Target: CinA C-terminal domain-containing protein from Exobasidiales.

Target sequence: MSYPTPELQPLLEEIGSLLNETGQTLAIAESTTGGLLSAALLSVNGAAGWYKGGAVLYTLDARSEYAGWTKEDVENYRGPTEGVASTLANGVKKRLNATLCIGEAGIAGPMSPSRRLPPGLTCLAIARDDGPPITKTVMTGVRDRIVNMHAFTEEALKLLHETLTKMKQGNAKL

Starting nanobody, numbered sequentially along the chain: QVQLQESGGGLVQAGGSLRLSCAASGSTISNLIVGWYRQAPGKQREFVAISLTFYTFSAGSVKGRFTISRDNAKNTVYLQMNSLEPEDTAVYYCNVQEGVDEYWGQGTQVTVSA

Structure prediction before any mutation:
């Protein structure tokens, strides 16, 4: 079994082409995807031209060390939100001096900290230079950890593709 | 708001095959997470298979025997069920996730005789 799958490869190649065409650079602030986002993106030939780096921010310690979370951020953390994904994306974007950063914070399962935060929930953000982060919340409806890691990765890549497509078309969001 | 209608269930002998269909209306499902679940009498509903946009996965109990697929032009999801066993007897439900909203069909009965 190969990763990324043959089905995912055309999307990844188009993302690389769009990054080159728009002049954007990309950083990755992933948590529950566990490195799958970076691995998928780095499979693209020519990624050195736009990939600035990434961090796997699964633990609060990693968020402090790699994403600039303060003691207050750690103390106030109550599980994944679009706000959390945005802060992770902004922190890594700043540290790597990228123009875009994907942030991801979710619950892959099978266990969850509460019924309000079920397995299959993820919050995504794309931090950017010229506007607030673009965010999305996804529910997969399944408890399977590996399926959820893949689903979260695909949803993040689709969100990035949509964002880049709009940037190419000159559709700036304020 | 997605409406889902399953079909293709029925009675089949062990070792046989069935293909379930789930027709969706009210929204396009091509970029949505779609899946199949089943519930046997007296048991909890359990995961069977899921189709992401670029990845499919089947539960361990049906891996290699059941395959989820879809025809985006027909806005329809399929479950190909091969090498059926009596333990596969259940009501099969189609599921669609749209963001944080979930949608379920009414179910179709599959009965596998020894």
């Amino acid at each position: 079994m190969s990763y990324p799958t043959p089905e995912l490869q055309p999307l990844l190649e188009e993302i690389g082409s769009l990054l080159n065409e728009t002049g954007q650079t990309l950083a990755i602030a992933e948590s529950t995807t566990g490195g799958l986002l970076s691995a998928a993106l780095l499979s693209v030939n020519g990624a050195a031209g736009w990939y600035k780096g990434g961090a796997v921010l699964y633990t609060l310690d990693a968020r402090s060390e790699y994403a600039g979370w303060t003691k207050e951020d750690v103390e106030n953390y109550r599980g994944p939100t679009e706000g959390v994904a945005s802060t992770l994306a902004n922190g890594v974007k700043k540290r790597l001096n990228a123009t875009l950063c994907i942030g991801e914070a979710g619950i892959a399962g099978p266990m969850s900290p509460s019924r309000r935060l079920p397995p299959g929930l993820t919050c995504l953000a794309i931090a950017r230079d010229d506007g607030p982060p673009i965010t999305k919340t996804v529910m997969t409806g399944v408890r399977d950890r590996i399926v959820n890691m893949h689903a979260f990765t695909e949803e993040a890549l689709k969100l990035l593709h949509e964002t880049l497509t709009k940037m190419k078309q000159g559709n700036a969001k304020l | 708001q997605v409406q889902l209608q399953e079909s293709g269930g029925g009675l089949v002998q062990a070792g046989g095959s069935l293909r379930l269909s789930c027709a969706a209306s009210g929204s396009t499902i091509s970029n949505l997470i779609v899946g199949w679940y089943r519930q046997a009498p007296g048991k909890q509903r359990e995961f069977v298979a899921i189709s992401l946009t670029f990845y499919t996965f089947s539960a361990g109990s049906v891996k290699g025997r059941f395959t989820i697929s879809r025809d985006n032009a027909k806005n329809t999801v399929y479950l190909q069920m091969n090498s059926l066993e009596p333990e596969d007897t259940a009501v099969y439900y189609c599921n669609v996730q749209e963001g944080v909203d979930e949608y379920w069909g009414q179910g179709t009965q599959v009965t596998v005789s020894a």

All structures and binding outcomes here are computed predictions, untested by experiment.

## Step 1: Position 52

Is the Leu52→Gln version a better binder than the starting nanobody, our first working design?

Result: No, it is predicted to be far poorer. In the binder's CDR2 loop, Leu52 rests against target helix residues His150, Ala151 and Glu154. Glutamine yields no reliable model of the complex, perhaps because its polar amide suits this spot less than a hydrocarbon does.

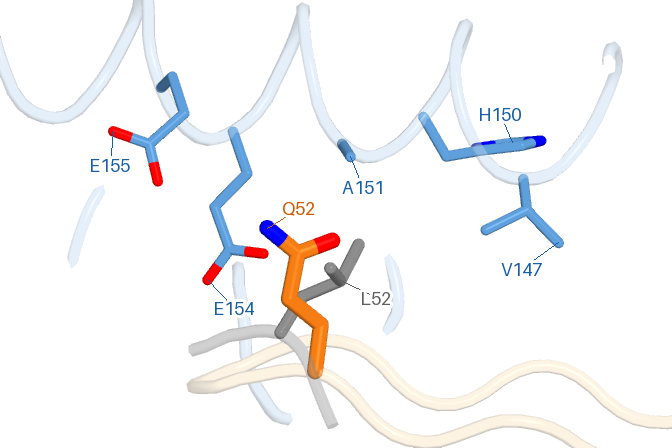
Leu52→Gln, with the old side chain gray, the new one orange, and target residues including His150, Ala151 and Glu154 blue. Each close-up shows one of several predicted models, with close polar atoms joined by dashes; the discussion ignores those that don't recur across predictions.

## Step 2: Positions 54 and 99

True or false: Phe54→Tyr + Gly99→Pro would outperform the working design.

Result: False, it is expected to underperform badly. Binder Phe54 lies against target Glu7, Leu8, Leu11, Glu154 and Lys158, while Gly99 in CDR3 shares a backbone hydrogen bond with target Met139. The variant cannot be placed with confidence. Proline may disrupt that bond, but the two replacements are not separated here.

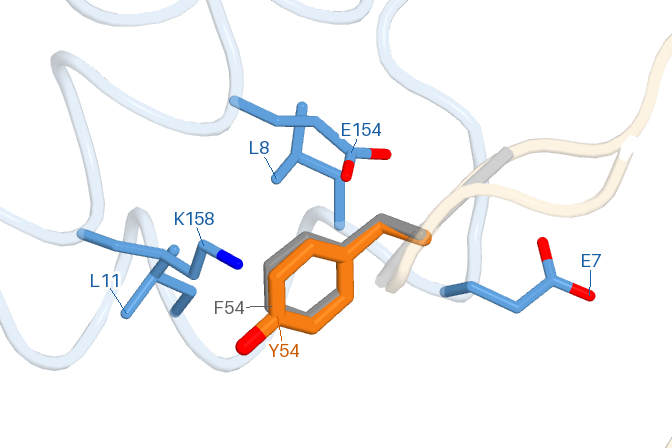
Phe54→Tyr beside target Leu8, Leu11 and Glu154.

## Step 3: Position 57

What is Phe57→Trp likely to do to binding?

Result: Likely diminish it greatly. Phe57 in CDR2 contacts target Asp144 and Val147. No dependable complex emerges with tryptophan, whose larger ring may not fit.

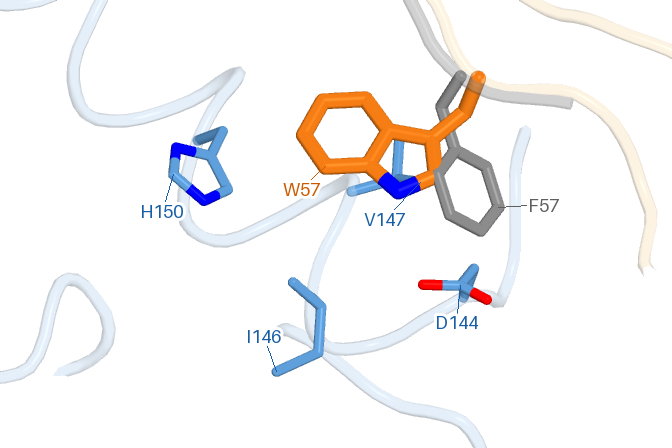
Phe57→Trp near target Asp144 and Val147.

## Step 4: Position 97

Does Gln97→Arg make a better binder?

Result: Yes, it is predicted to bind better. Gln97 in CDR3 simply touches target Thr140. Arginine keeps that contact, hydrogen-bonds to the Thr140 backbone and reaches target Gly141, although binder Ile50 loses target Val147. Its long side chain, tipped with hydrogen-bond donors, probably suits this loop's carbonyls. Arg97 joins the working design.

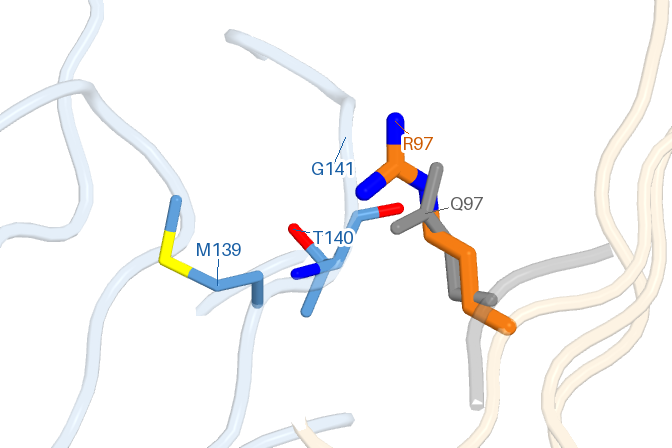
Gln97→Arg beside target Met139, Thr140 and Gly141.

## Step 5: Positions 52 and 53

True or false: Leu52→Pro + Thr53→Gly would beat the working design.

Result: False, predicted binding is far weaker. Proline loses target His150 but gains a backbone hydrogen bond to target Lys158. Glycine keeps the backbone bond to target Glu154 but gives up threonine's hydrogen bond and packing with Lys158. Binder Ile33 gains target Glu155, yet the losses apparently dominate.

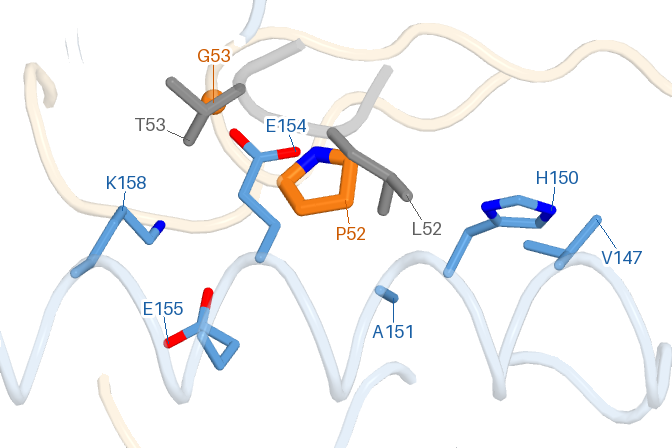
Leu52→Pro + Thr53→Gly near target His150, Glu154 and Lys158.

## Step 6: Positions 53 and 54

How is Thr53→Gln + Phe54→Leu likely to affect binding?

Result: It is expected to weaken it sharply. Both original residues hold target Glu154 through backbone hydrogen bonds, and the variant has no trustworthy bound model. Losing either the compact threonine or the broad aromatic ring could be responsible.

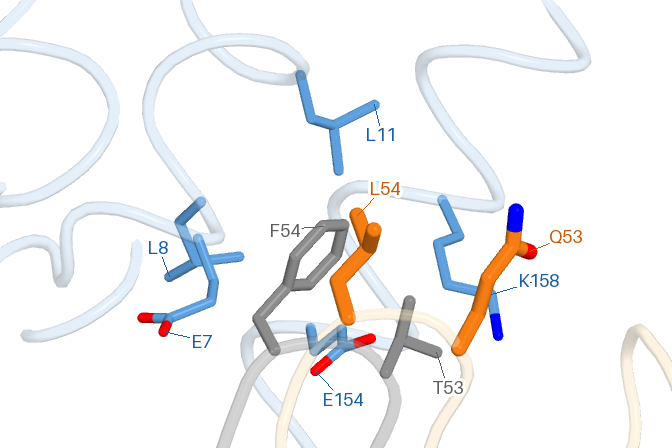
Thr53→Gln + Phe54→Leu near target Leu8, Glu154 and Lys158.

## Step 7: Positions 53 and 57

Is Thr53→Tyr + Phe57→Arg better than the working design?

Result: No, it is modelled as much poorer. Binder Thr53 hydrogen-bonds to target Lys158, and binder Phe57 covers target Val147. The variant's placement is uncertain, so crowding by tyrosine and a charge beside valine are only possible explanations.

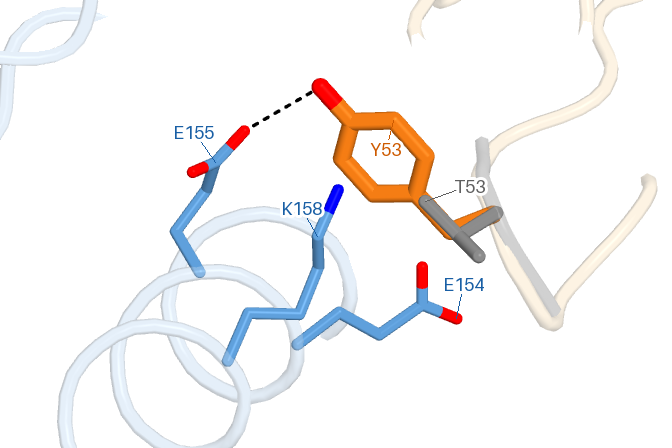
Thr53→Tyr beside target Glu154, Glu155 and Lys158.

## Step 8: Positions 54 and 97

True or false: Phe54→Ile + Arg97→Glu would outperform the working design.

Result: False, it is predicted to fall far behind, with no convincing bound arrangement. Isoleucine removes the ring lying against target Leu8 and Leu11, and glutamate cannot donate arginine's hydrogen bond to target Thr140. Either loss may matter.

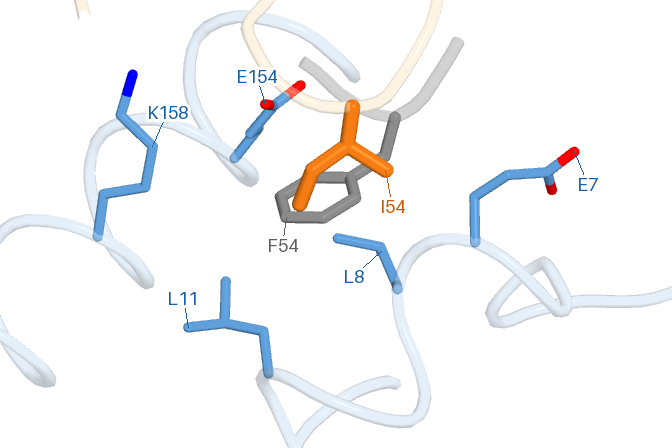
Phe54→Ile near target Leu8, Leu11 and Glu154.

## Step 9: Position 55

What is Tyr55→Pro likely to do?

Result: Likely reduce binding severely. Tyr55 in CDR2 leans on target His150, and its backbone hydrogen-bonds to target Glu154. Proline has no backbone NH and constrains the loop, which may explain why no reliable complex is found.

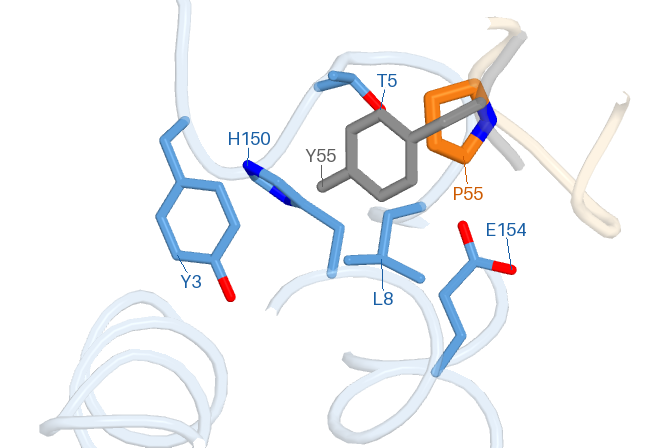
Tyr55→Pro near target His150 and Glu154.

## Step 10: Position 55

Is the Tyr55→Leu version a better binder?

Result: Yes, predicted binding improves. Leucine retains the contact with target His150 and the backbone bond to Glu154, and adds target Thr5. Elsewhere, new hydrogen bonds link binder Asn31 to target Lys158 and binder Arg97 to the target Met139 backbone. A smaller hydrophobic residue with a free backbone NH seems to suit this site. Leu55 is carried forward.

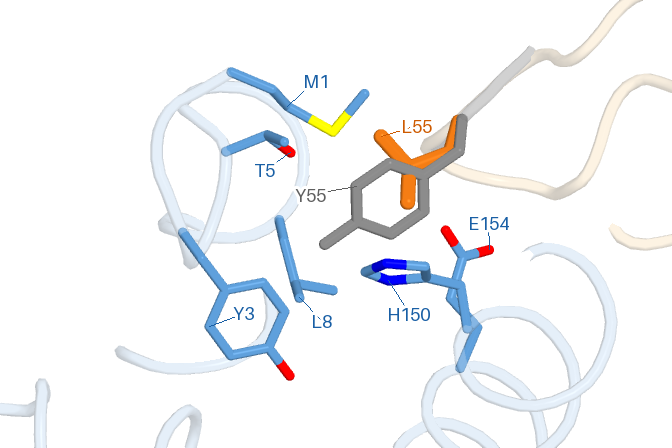
Tyr55→Leu near target Thr5, His150 and Glu154.

## Step 11: Positions 50 and 97

True or false: Ile50→Val + Arg97→Lys would beat the working design.

Result: False, it is expected to do far worse. The shorter valine in CDR2 leaves target Val142 and only grazes Val147. Lysine still touches target Thr140 but loses Gly141 and the hydrogen bonds to the target backbone. Binder Phe47 also loses Val142, and binder Asn31 loosens its hold on target Lys158. Similar chemistry apparently cannot stand in for shape in this pair.

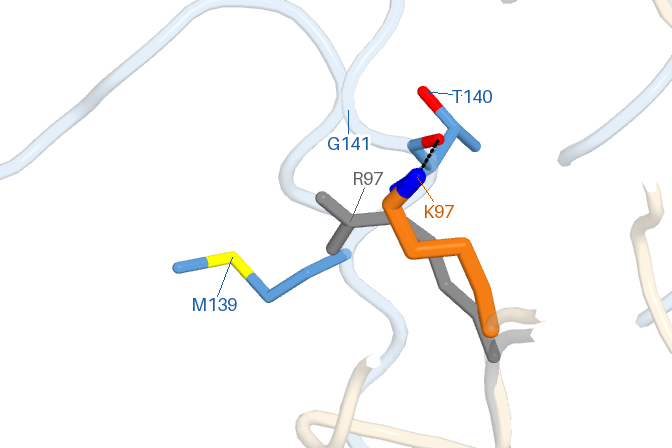
Arg97→Lys beside target Met139, Thr140 and Gly141.

## Step 12: Position 52

What would Leu52→Arg do to binding?

Result: It is predicted to diminish it greatly. Leucine's fit against target His150, Ala151 and Glu154 gives way to an unreliable model. Despite the nearby glutamate, arginine is probably too long or too polar.

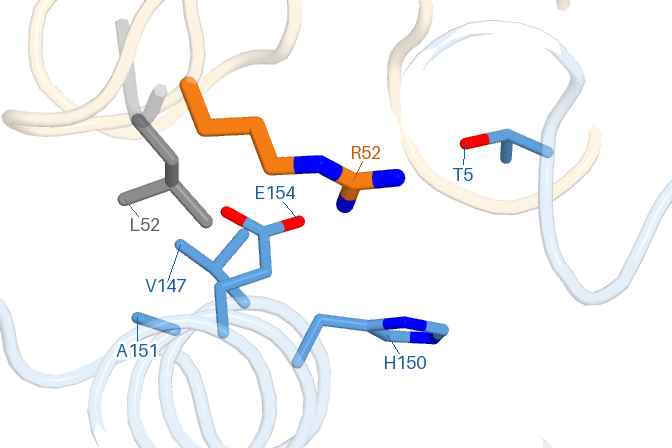
Leu52→Arg near target His150, Ala151 and Glu154.

## Step 13: Position 52

Does Leu52→Tyr give a better binder?

Result: No, a far poorer one is predicted, with no well-defined placement. The space leucine fills against target Ala151 may be too tight for an aromatic ring.

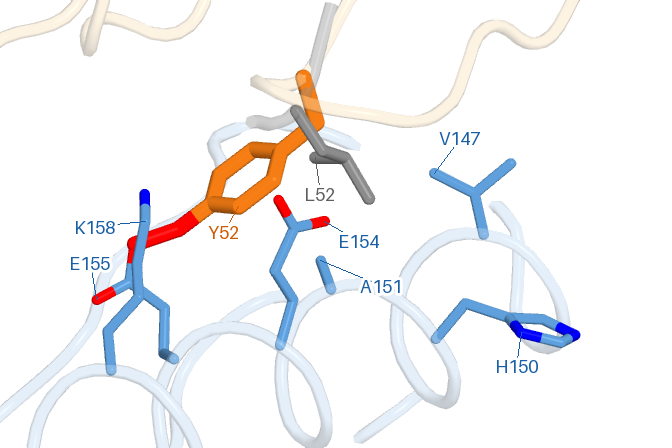
Leu52→Tyr near target Ala151, Glu154 and Glu155.

## Step 14: Positions 50 and 99

True or false: Ile50→Leu + Gly99→Phe would outperform the working design.

Result: False, computed binding is much worse. Leucine still meets target Val142, but phenylalanine loses glycine's backbone bond to target Met139 and merely brushes Thr137. Binder Leu55 gains target Leu8, while binder Leu52 loses target His150 and binder Asn31 loses its side-chain hold on target Lys158. Bulk at position 99 is a plausible cause, though not an isolated one.

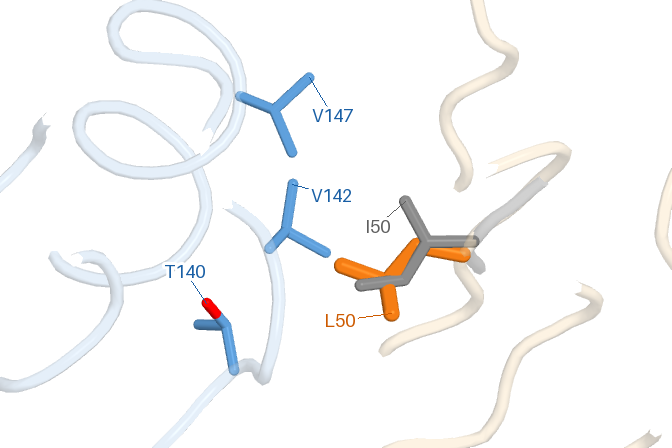
Ile50→Leu near target Thr140, Val142 and Val147.

## Step 15: Positions 33 and 57

How is Ile33→Ser + Phe57→Ser likely to change binding?

Result: Likely weaken it drastically. Ile33 in CDR1 touches target Thr140, and binder Phe57 now sits against target Val147 and His150. The variant gives no credible complex, possibly because small polar serines strip away hydrophobic surface.

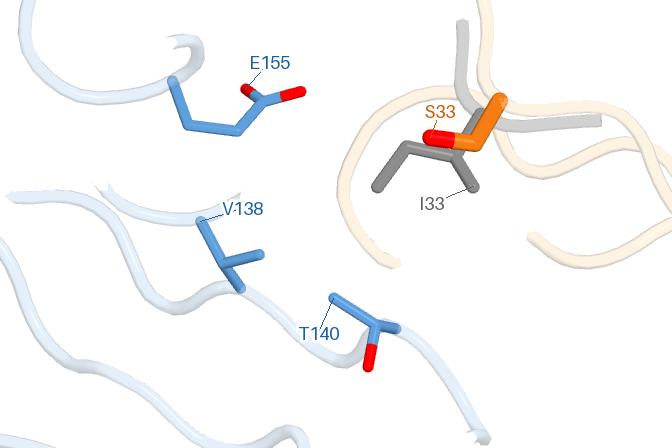
Ile33→Ser near target Val138, Thr140 and Glu155.

## Step 16: Position 31

Is the Asn31→Gln version a better binder?

Result: No, the two are predicted to be on par. This CDR1 position keeps its backbone hydrogen bond to target Lys158 but loses its side-chain bond and packing there, suggesting that those add little. The working design keeps Asn31.

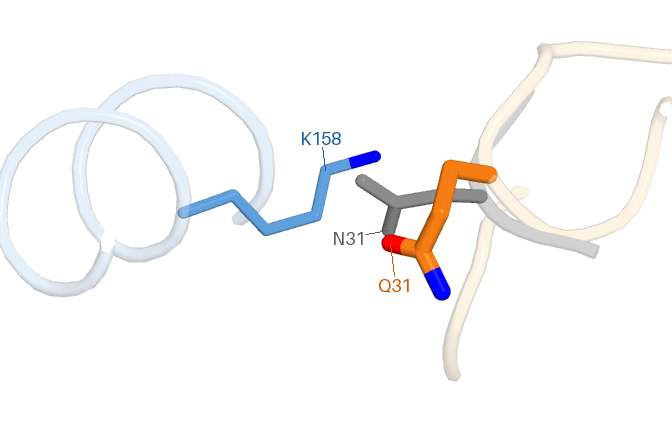
Asn31→Gln beside target Lys158.

## Step 17: Positions 54 and 100

True or false: Phe54→Tyr + Val100→Leu would beat the working design.

Result: True, it is expected to bind better. Tyrosine preserves phenylalanine's contacts, while leucine in CDR3 keeps target Thr137 and drops Met139. Binder Leu55 gains packing with target Leu8 and Glu154, binder Leu52 trades target His150 for Glu155, and the binder Asn31 side chain releases target Lys158. These mixed shifts do not clearly explain the gain or single out either replacement. Both are kept.

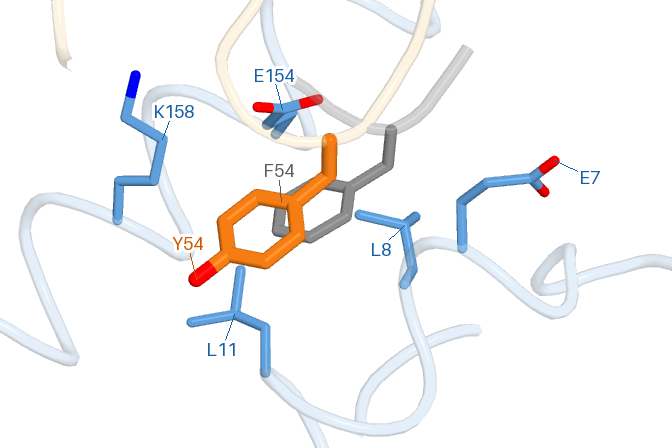
Phe54→Tyr beside target Glu7, Leu8, Leu11 and Lys158.

## What this target wants

The best design carries Phe54→Tyr + Tyr55→Leu + Gln97→Arg + Val100→Leu. It has a confidently modelled interface and is predicted to bind far better than the start.

Final sequence: QVQLQESGGGLVQAGGSLRLSCAASGSTISNLIVGWYRQAPGKQREFVAISLTYLTFSAGSVKGRFTISRDNAKNTVYLQMNSLEPEDTAVYYCNVREGLDEYWGQGTQVTVSA

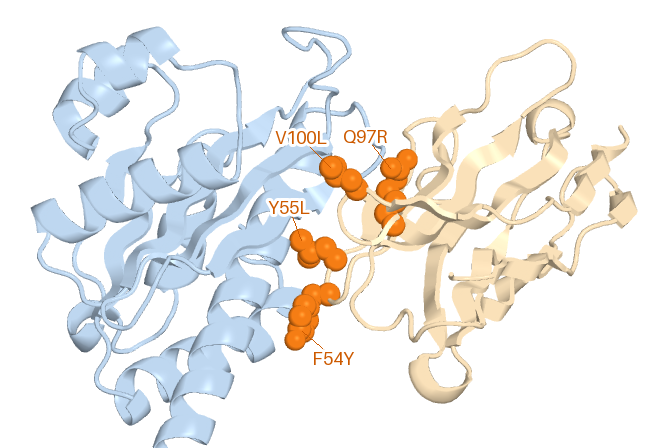
The final complex, with the target pale blue, the binder pale orange and side chains that differ from the start as orange spheres.

Against the target helices, the predictions favor a CDR2 with leucine at 52, threonine at 53, an aromatic ring at 54, leucine at 55 and phenylalanine at 57. The backbone of binder positions 53 to 55 hydrogen-bonds to target Glu154, with hydrophobic side chains packed around it.

Along target Thr137 to Val142, they favor arginine at binder position 97, although the final model shows it packing without its earlier hydrogen bonds. Binder Ile33, Phe47, Ile50 and Leu100 supply hydrophobic contact, and binder Tyr37 hydrogen-bonds to the target Gly141 backbone.

The predictions disfavor polar or bulky residues at binder position 52, proline at 55 and tryptophan at 57, but tolerate glutamine at 31. They also lean toward keeping binder Ile33, Ile50, Thr53, Gly99 and the ring at 54, though that evidence comes only from paired replacements.